# Shaping a minibinder for a Novosphingobium host attachment protein

The target is the host attachment protein from an unclassified Novosphingobium.

Target sequence: MIVPNGTLIMVVDGARSALFRNTGPALAPELALIESADEPSPSTSALGTDRPGRRFESTGSSRGAYEGPDYHQQQENRFAREAAAQLNRIATDGTHKLILVADPTVLGTMRPHIATATHHLLICEIAKDYAGRPAREVAEMLRRHED

Starting binder: SLAKLEKKYKGKTFEEIADEAEKEADEINAGGKQPKLSEEERKKLRKEARKLARKLAKQPGITPGEAFVIILEFLAEAQNPELSKRVREKVAAQ

Computed backbone of the complex, before any changes:
């Protein structure tokens, strides 16, 4: 695809985001990393108060803090909503085209939270998981992308 | 600014915008010291610029002003480094 100079590209998964800007020509994008964010992993900690439901495992009677699948999904949903809020804040300037790159699940969670004004700036939504990829790989994907 | 370009090219086809971009590139190049393209090279480049214009017309979200800038940068890059630099400077001043 063609990526106008100055276009902002947000790459998101359930735990990471990165914001790039195309500083190069539209036909040969060169992406500069502007900022990134990671959600801390709670894999080794007990969050005590964040239990998504009542359960008692049939194979054990010991009790402790429990991190269920619903807890991780809630964190991913919260991160996706925060990423959408960040995208809306970026769009308040109104002078840049936007591209959103995220896996289909994250896109689905983000869409209801993307403002109408932000949608006007979005030239593409790409349903691919490129979070954590270097700028060069994201740029090459954009160059080859066809809608 | 891009707003001025949008007003100037409103209602024009992207192929018409490619013709305007060629005129602008020629005007900028006239102030330079680099040799001009041969007539055959110019004809080939015009054909490529029109092909780019048709590709831009198929991509959602590309505005007339953006199409002008993209085609102008393409034309400059295809000719010489001095012209490419001057075009980028002029575009950046918008």
């Amino acid at each position: 695809m063609i990526v106008p100079n100055g276009t902002l590209i947000m790459v998101v998964d359930g735990a990471r985001s990165a914001l790039f800007r195309n500083t190069g020509p539209a036909l040969a994008p060169e992406l500069a990393l502007i900022e990134s964010a990671d959600e801390p992993s709670p894999s080794t900690s007990a969050l005590g108060t964040d239990r998504p439901g009542r359960r008692f495992e049939s194979t054990g009677s010991s009790r402790g803090a429990y991190e269920g699948p619903d807890y991780h999904q809630q964190q991913e949903n919260r991160f996706a909503r925060e990423a959408a809020a960040q995208l809306n804040r970026i769009a308040t300037d109104g002078t840049h085209k936007l591209i959103l790159v995220a896996d289909p699940t994250v896109l689905g969670t983000m869409r209801p939270h993307i403002a109408t004004a932000t949608h006007h700036l979005l030239i593409c939504e790409i349903a691919k998981d490129y979070a954590g990829r270097p700028a060069r790989e994201v740029a090459e994907m954009l160059r080859r992308h066809e809608d | 600014s891009l707003a001025k370009l949008e007003k100037k090219y409103k209602g024009k086809t992207f192929e018409e915008i490619a013709d305007e971009a060629e005129k602008e590139a020629d005007e900028i190049n006239a102030g330079g010291k680099q040799p001009k393209l041969s007539e055959e090279e110019r004809k080939k480049l015009r054909k490529e610029a029109r092909k780019l214009a048709r590709k831009l017309a198929k991509q959602p979200g590309i505005t007339p002003g953006e199409a002008f800038v993209i085609i102008l940068e393409f034309l400059a890059e295809a000719q010489n480094p001095e012209l490419s630099k001057r075009v980028r400077e002029k575009v950046a001043a918008q």

Every structure and binding outcome here comes from computation, not from experiment.

## The binder's loop and the target's N-terminus

What comes of swapping Q to A at position 59 and E to I at position 66 of the binder? Q59, in a loop, rests on target M1 and I2 and hydrogen-bonds to the I2 backbone, while E66, in helix 4, touches target K97. The pair is strongly disfavored by the calculation, so the starting design remains the baseline, the best so far. No reliable pose emerges, perhaps because two polar contact residues disappear together.

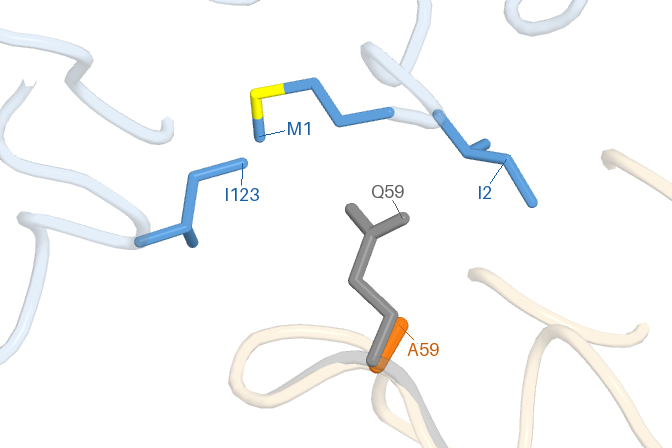
Q to A at position 59, overlaid on the earlier pose, with the old side chain gray, the new one orange and target M1, I2 and I123 blue. The close-ups each come from a single predicted structure, whose polar contacts are dashed; the text follows the consensus of the predictions, so the two can differ.

How about Q to V at position 59 with E to W at position 66? The same contacts with target M1, I2 and K97 are at stake. The calculation heavily disfavors this round and cannot place the binder with confidence. Larger hydrophobic groups apparently do not replace what the polar pair provides.

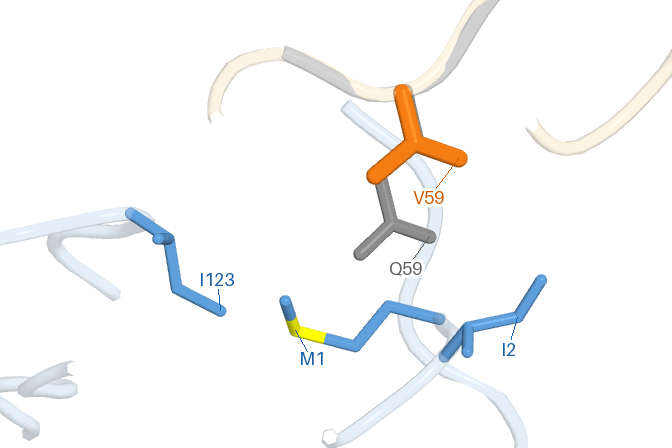
Q to V at position 59, overlaid on the earlier pose beside target M1, I2 and I123.

What if Q to K at position 59 accompanies I to P at position 62? Q59 meets target M1 and I2, and its loop neighbor I62 leans on target P4. This variant is sharply disfavored, with no dependable pose. Proline restricts the backbone and may distort the loop, though the lysine could also be responsible.

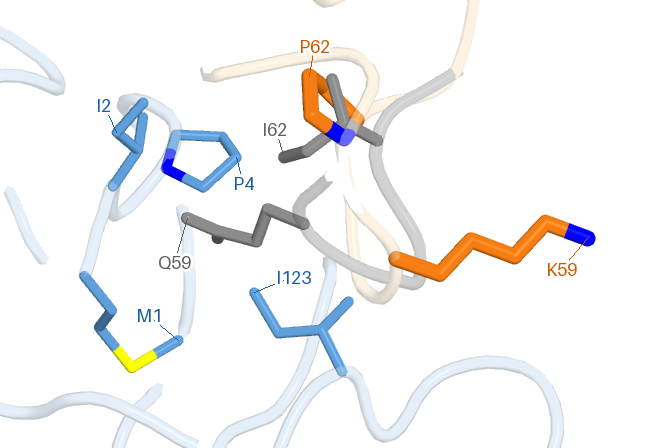
Q to K at position 59 and I to P at position 62, overlaid on the earlier pose near target M1, I2, P4 and I123.

How do K to L at position 55 and G to W at position 61 fare? K55, in helix 3, lies against target I2, and G61 offers only a backbone hydrogen bond to target K97. The result is favored by the calculation and becomes the baseline.

L55 stays on target I2, while W61 keeps the backbone bond and spreads across target I2, P4, K97 and I123. Elsewhere, binder E73 reaches target P25, binder R88 forms a salt bridge with target E30, and binder Q59 loses its hydrogen bond. An indole covering largely nonpolar surface plausibly explains the gain, but neither swap is tested alone.

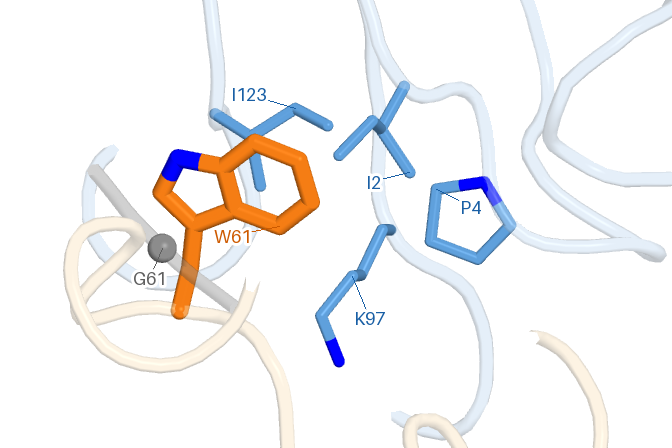
G to W at position 61, with target I2, P4, K97 and I123.

## Helices 4 and 5, target K97 and the target's P25 loop

What follows from E to K at position 66 and R to K at position 88? In this baseline, E66 touches target P4 and forms a salt bridge with target K97. R88, in helix 5, touches target P25 and pairs with target E30. The calculation disfavors the change by a wide margin. The binder adopts a different pose, with K66 grazing target H120 and K88 lacking a lasting contact. Repulsion from target K97 is a reasonable suspect.

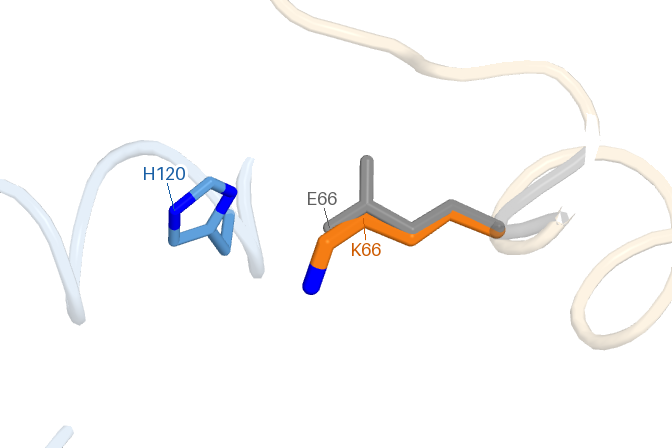
E to K at position 66 near target H120, with the old binder overlaid on the new pose.

What happens with I to T at position 70, E to W at position 77 and R to M at position 88? In helix 4, I70 contacts target A26 and L27, while E77 has no consistent partner on the target. R88 meets target P25 and E30. The calculation favors the trio, and all three swaps carry forward.

T70 retains target A26, W77 still makes no lasting contact, and M88 lies on target G24 and P25, giving up the salt bridge. Binder E73 gains a hydrogen bond to the target's A26 backbone, and binder Q59 and V91 settle against target I2 and N5, respectively. Flexible, nonpolar methionine may suit this glycine and proline surface, although the credit cannot be divided.

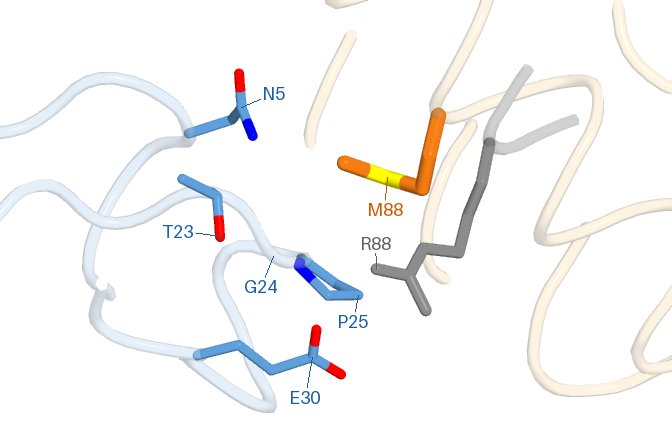
R to M at position 88, with target N5, T23, G24, P25 and E30.

Where do L to Q at position 52 and E to D at position 73 lead? L52, in helix 3, touches target L27, while E73 rests on target P25 and bonds to the A26 backbone. The round is strongly disfavored and yields no trustworthy pose. Aspartate keeps the charge but may be too short for the bond, and glutamine is probably a poorer partner for a leucine.

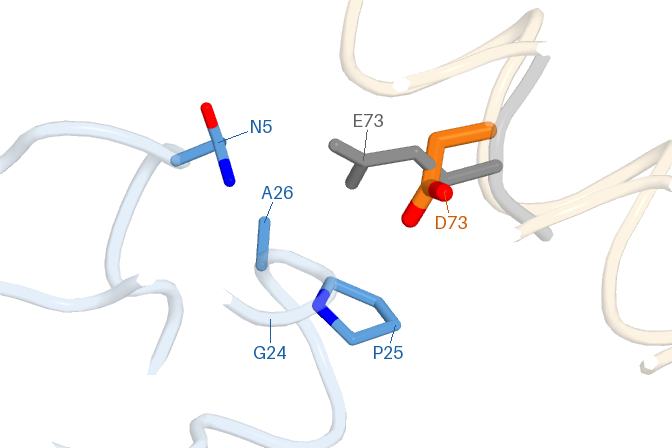
E to D at position 73, overlaid on the earlier pose beside target N5, G24, P25 and A26.

## The binder's loop together with helix 4

What is the effect of E to Y at position 20, W to G at position 61 and E to D at position 73? E20, in helix 2, has no regular target contact. W61 covers target I2, P4, K97 and I123, and E73 engages target P25 and A26. The combination is heavily disfavored by the calculation, leaving the pose uncertain. Trimming side chains at two separate patches probably removes too much support.

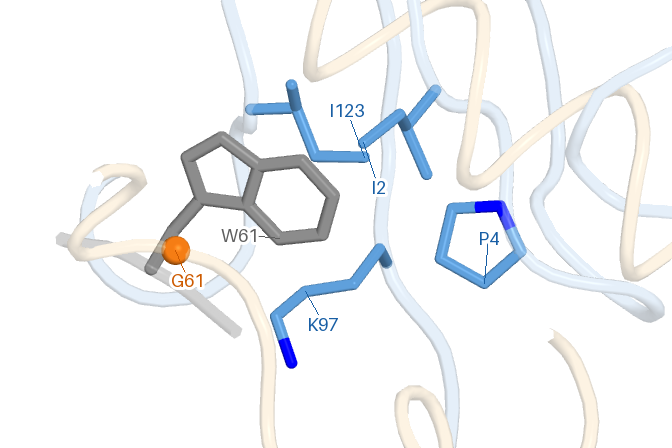
W to G at position 61, overlaid on the earlier pose near target I2, P4, K97 and I123.

And what of just W to G at position 61 and E to D at position 73? The old residues hold those same target patches, around I2 and P25. Again the calculation strongly disfavors the variant and finds no convincing placement. The loss therefore does not require the swap at position 20.

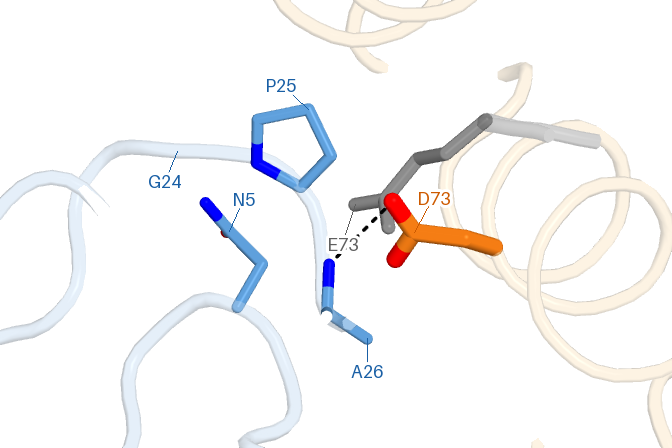
E to D at position 73, with target N5, G24, P25 and A26.

How does the design respond to W to G at position 61 with E to K at position 66? Both old residues contact target P4 and K97, with W61 also covering target I2 and I123 and E66 supplying the salt bridge. This pairing is disfavored by a large margin and has no reliable pose. Removing the ring while bringing a positive charge near target K97 likely undermines the shared patch.

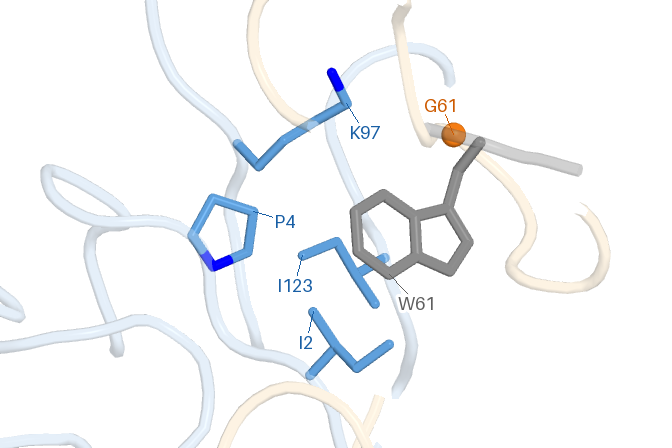
W to G at position 61, overlaid on the earlier pose beside target I2, P4, K97 and I123.

What do E to D at position 73, A to P at position 78 and M to R at position 88 do together? E73 holds target P25 and A26, A78 has no stable target contact, and M88 covers target G24 and P25. The calculation sharply disfavors them.

D73 only brushes target P25, and neither P78 nor R88 keeps a partner. The pose shifts, breaking binder E66 from target K97 and binder V91 from target N5. Binder L83 now meets target P25, while binder R86 lands on target L27, near the like charge of target R143. A shorter acid and a proline that disturbs helix 4 could both contribute.

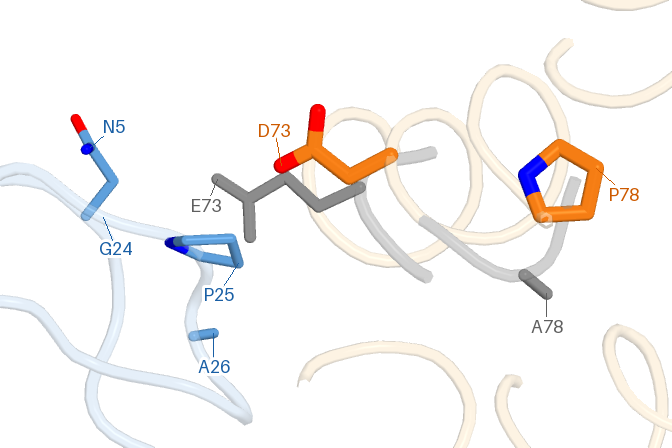
E to D at position 73 and A to P at position 78, with target N5, G24, P25 and A26.

## Side chains facing target I2, K97, P25 and L27

What about L to F at position 55 and F to Y at position 74? L55 sits on target I2, and F74, in helix 4, only skims target L27. This round is favored by the calculation, and both swaps join the baseline. F55 keeps target I2 and Y74 rests more fully on target L27, while binder Q59 leaves target I2. The rings may fit these branched hydrophobic side chains better, though their separate effects are unknown.

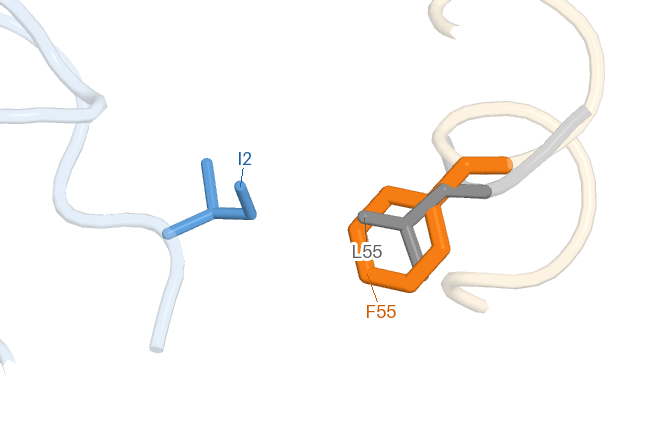
L to F at position 55, with target I2.

How do W to I at position 61 and E to W at position 73 play out? W61 spans target I2, P4, K97 and I123, and E73 meets target P25 and the A26 backbone. The calculation strongly disfavors the pair, and no clear pose results. Isoleucine probably covers less surface than the indole, while tryptophan at 73 cannot accept a hydrogen bond as glutamate does.

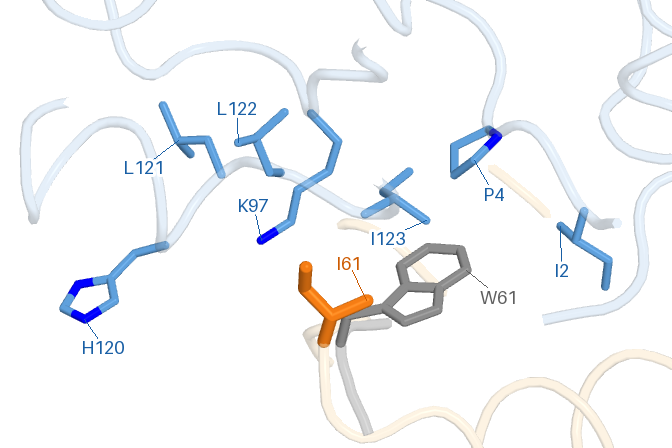
W to I at position 61, with target I2, P4, K97 and H120 through I123.

What results from E to Q at position 66 and M to K at position 88? E66 touches target P4 and pairs with target K97, and M88 lies over target G24 and P25. The variant is heavily disfavored and cannot be placed reliably. Glutamine has a similar shape but forms no salt bridge, and lysine puts charge into a nonpolar contact, so either could account for the loss.

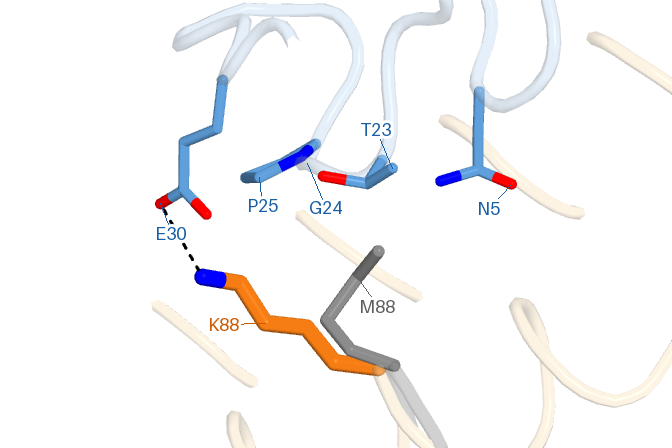
M to K at position 88, with target N5, T23, G24, P25 and E30.

What if the binder takes L to P at position 2 and L to A at position 56? Its L2, in helix 1, grazes target T95, and its L56, in helix 3, presses on target I2. By a wide margin, the calculation disfavors this version.

P2 has no lasting contact, and A56 scarcely reaches target I2. Binder Q59 and I62 now touch that residue, and Q59 regains its hydrogen bond, but binder W61 loses target I2 and P4, and binder V91 loses target N5. This suggests that leucine's bulk at 56 helps organize the patch, though the proline may also matter.

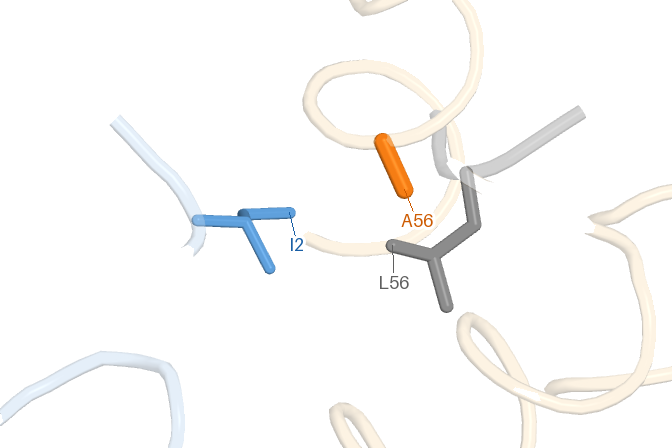
L to A at position 56, with target I2.

How does L to R at position 2 fare alongside Y to L at position 74? Binder L2 lightly touches target T95, and Y74 leans on target L27. The round is strongly disfavored by the calculation, with no dependable pose. Since the contact at position 2 is marginal, losing the ring at 74 seems the likelier cause.

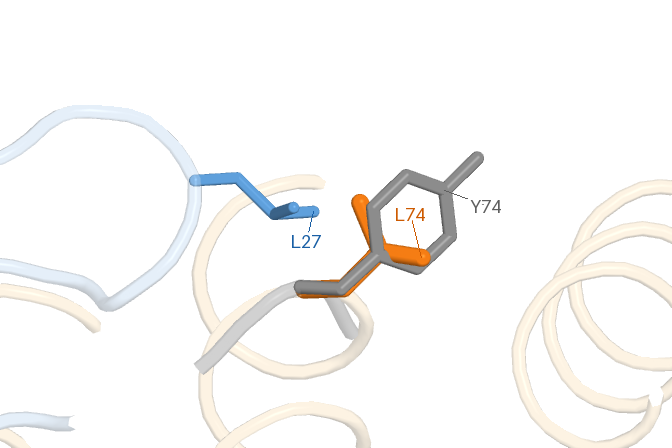
Y to L at position 74, overlaid on the earlier pose beside target L27.

## The binder's C-terminus and target N5

What comes of V to Y at position 91 and A to Q at position 93? V91, in helix 5, rests on target N5, while A93, in the terminal loop, has no regular partner. The calculation favors the pair, and both swaps are kept. Y91 only brushes target N5, but Q93 hydrogen-bonds to it through its own backbone. That bond may help, yet the contacts do not explain why these particular side chains are preferred.

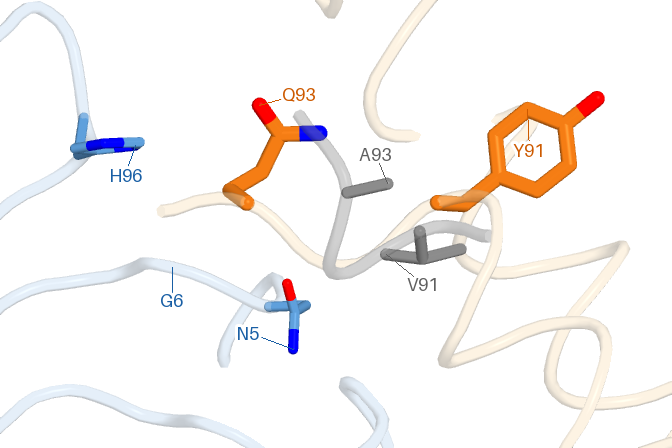
A to Q at position 93 and V to Y at position 91 near target N5, G6 and H96, with the old binder overlaid on the new pose.

## The whole interface

This baseline is the best design overall, with a confidently modelled interface and predicted binding far better than the start's. It carries F55, W61, T70, Y74, W77, M88, Y91 and Q93.

Final binder: SLAKLEKKYKGKTFEEIADEAEKEADEINAGGKQPKLSEEERKKLRKEARKLARFLAKQPWITPGEAFVTILEYLAWAQNPELSKRVMEKYAQQ

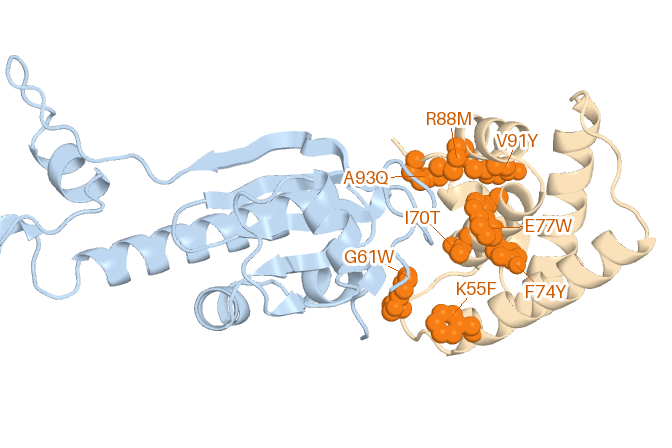
The final complex, with the target pale blue, the binder pale orange and side chains that differ from the start as orange spheres.

What does this target want from a binder? The predictions favor coverage of two patches, although swaps always come in groups, so each position's role is inferred. Around target I2, P4, K97 and I123, they favor bulky hydrophobic residues at binder positions 55 and 56, a broad tryptophan at 61, and glutamate at 66 to pair with target K97.

Along the target loop from G24 to L27, they favor glutamate at 73 to reach the A26 backbone, an aromatic ring at 74 and uncharged methionine at 88. Threonine at 70 is accommodated against target A26, and the binder's backbone at 93 adds a bond to target N5.

The predictions disfavor combinations that shrink binder positions 56, 61 or 74, neutralize or reverse the charge at 66, replace the glutamate at 73, put lysine at 88, or introduce proline into the contact loop or helix 4.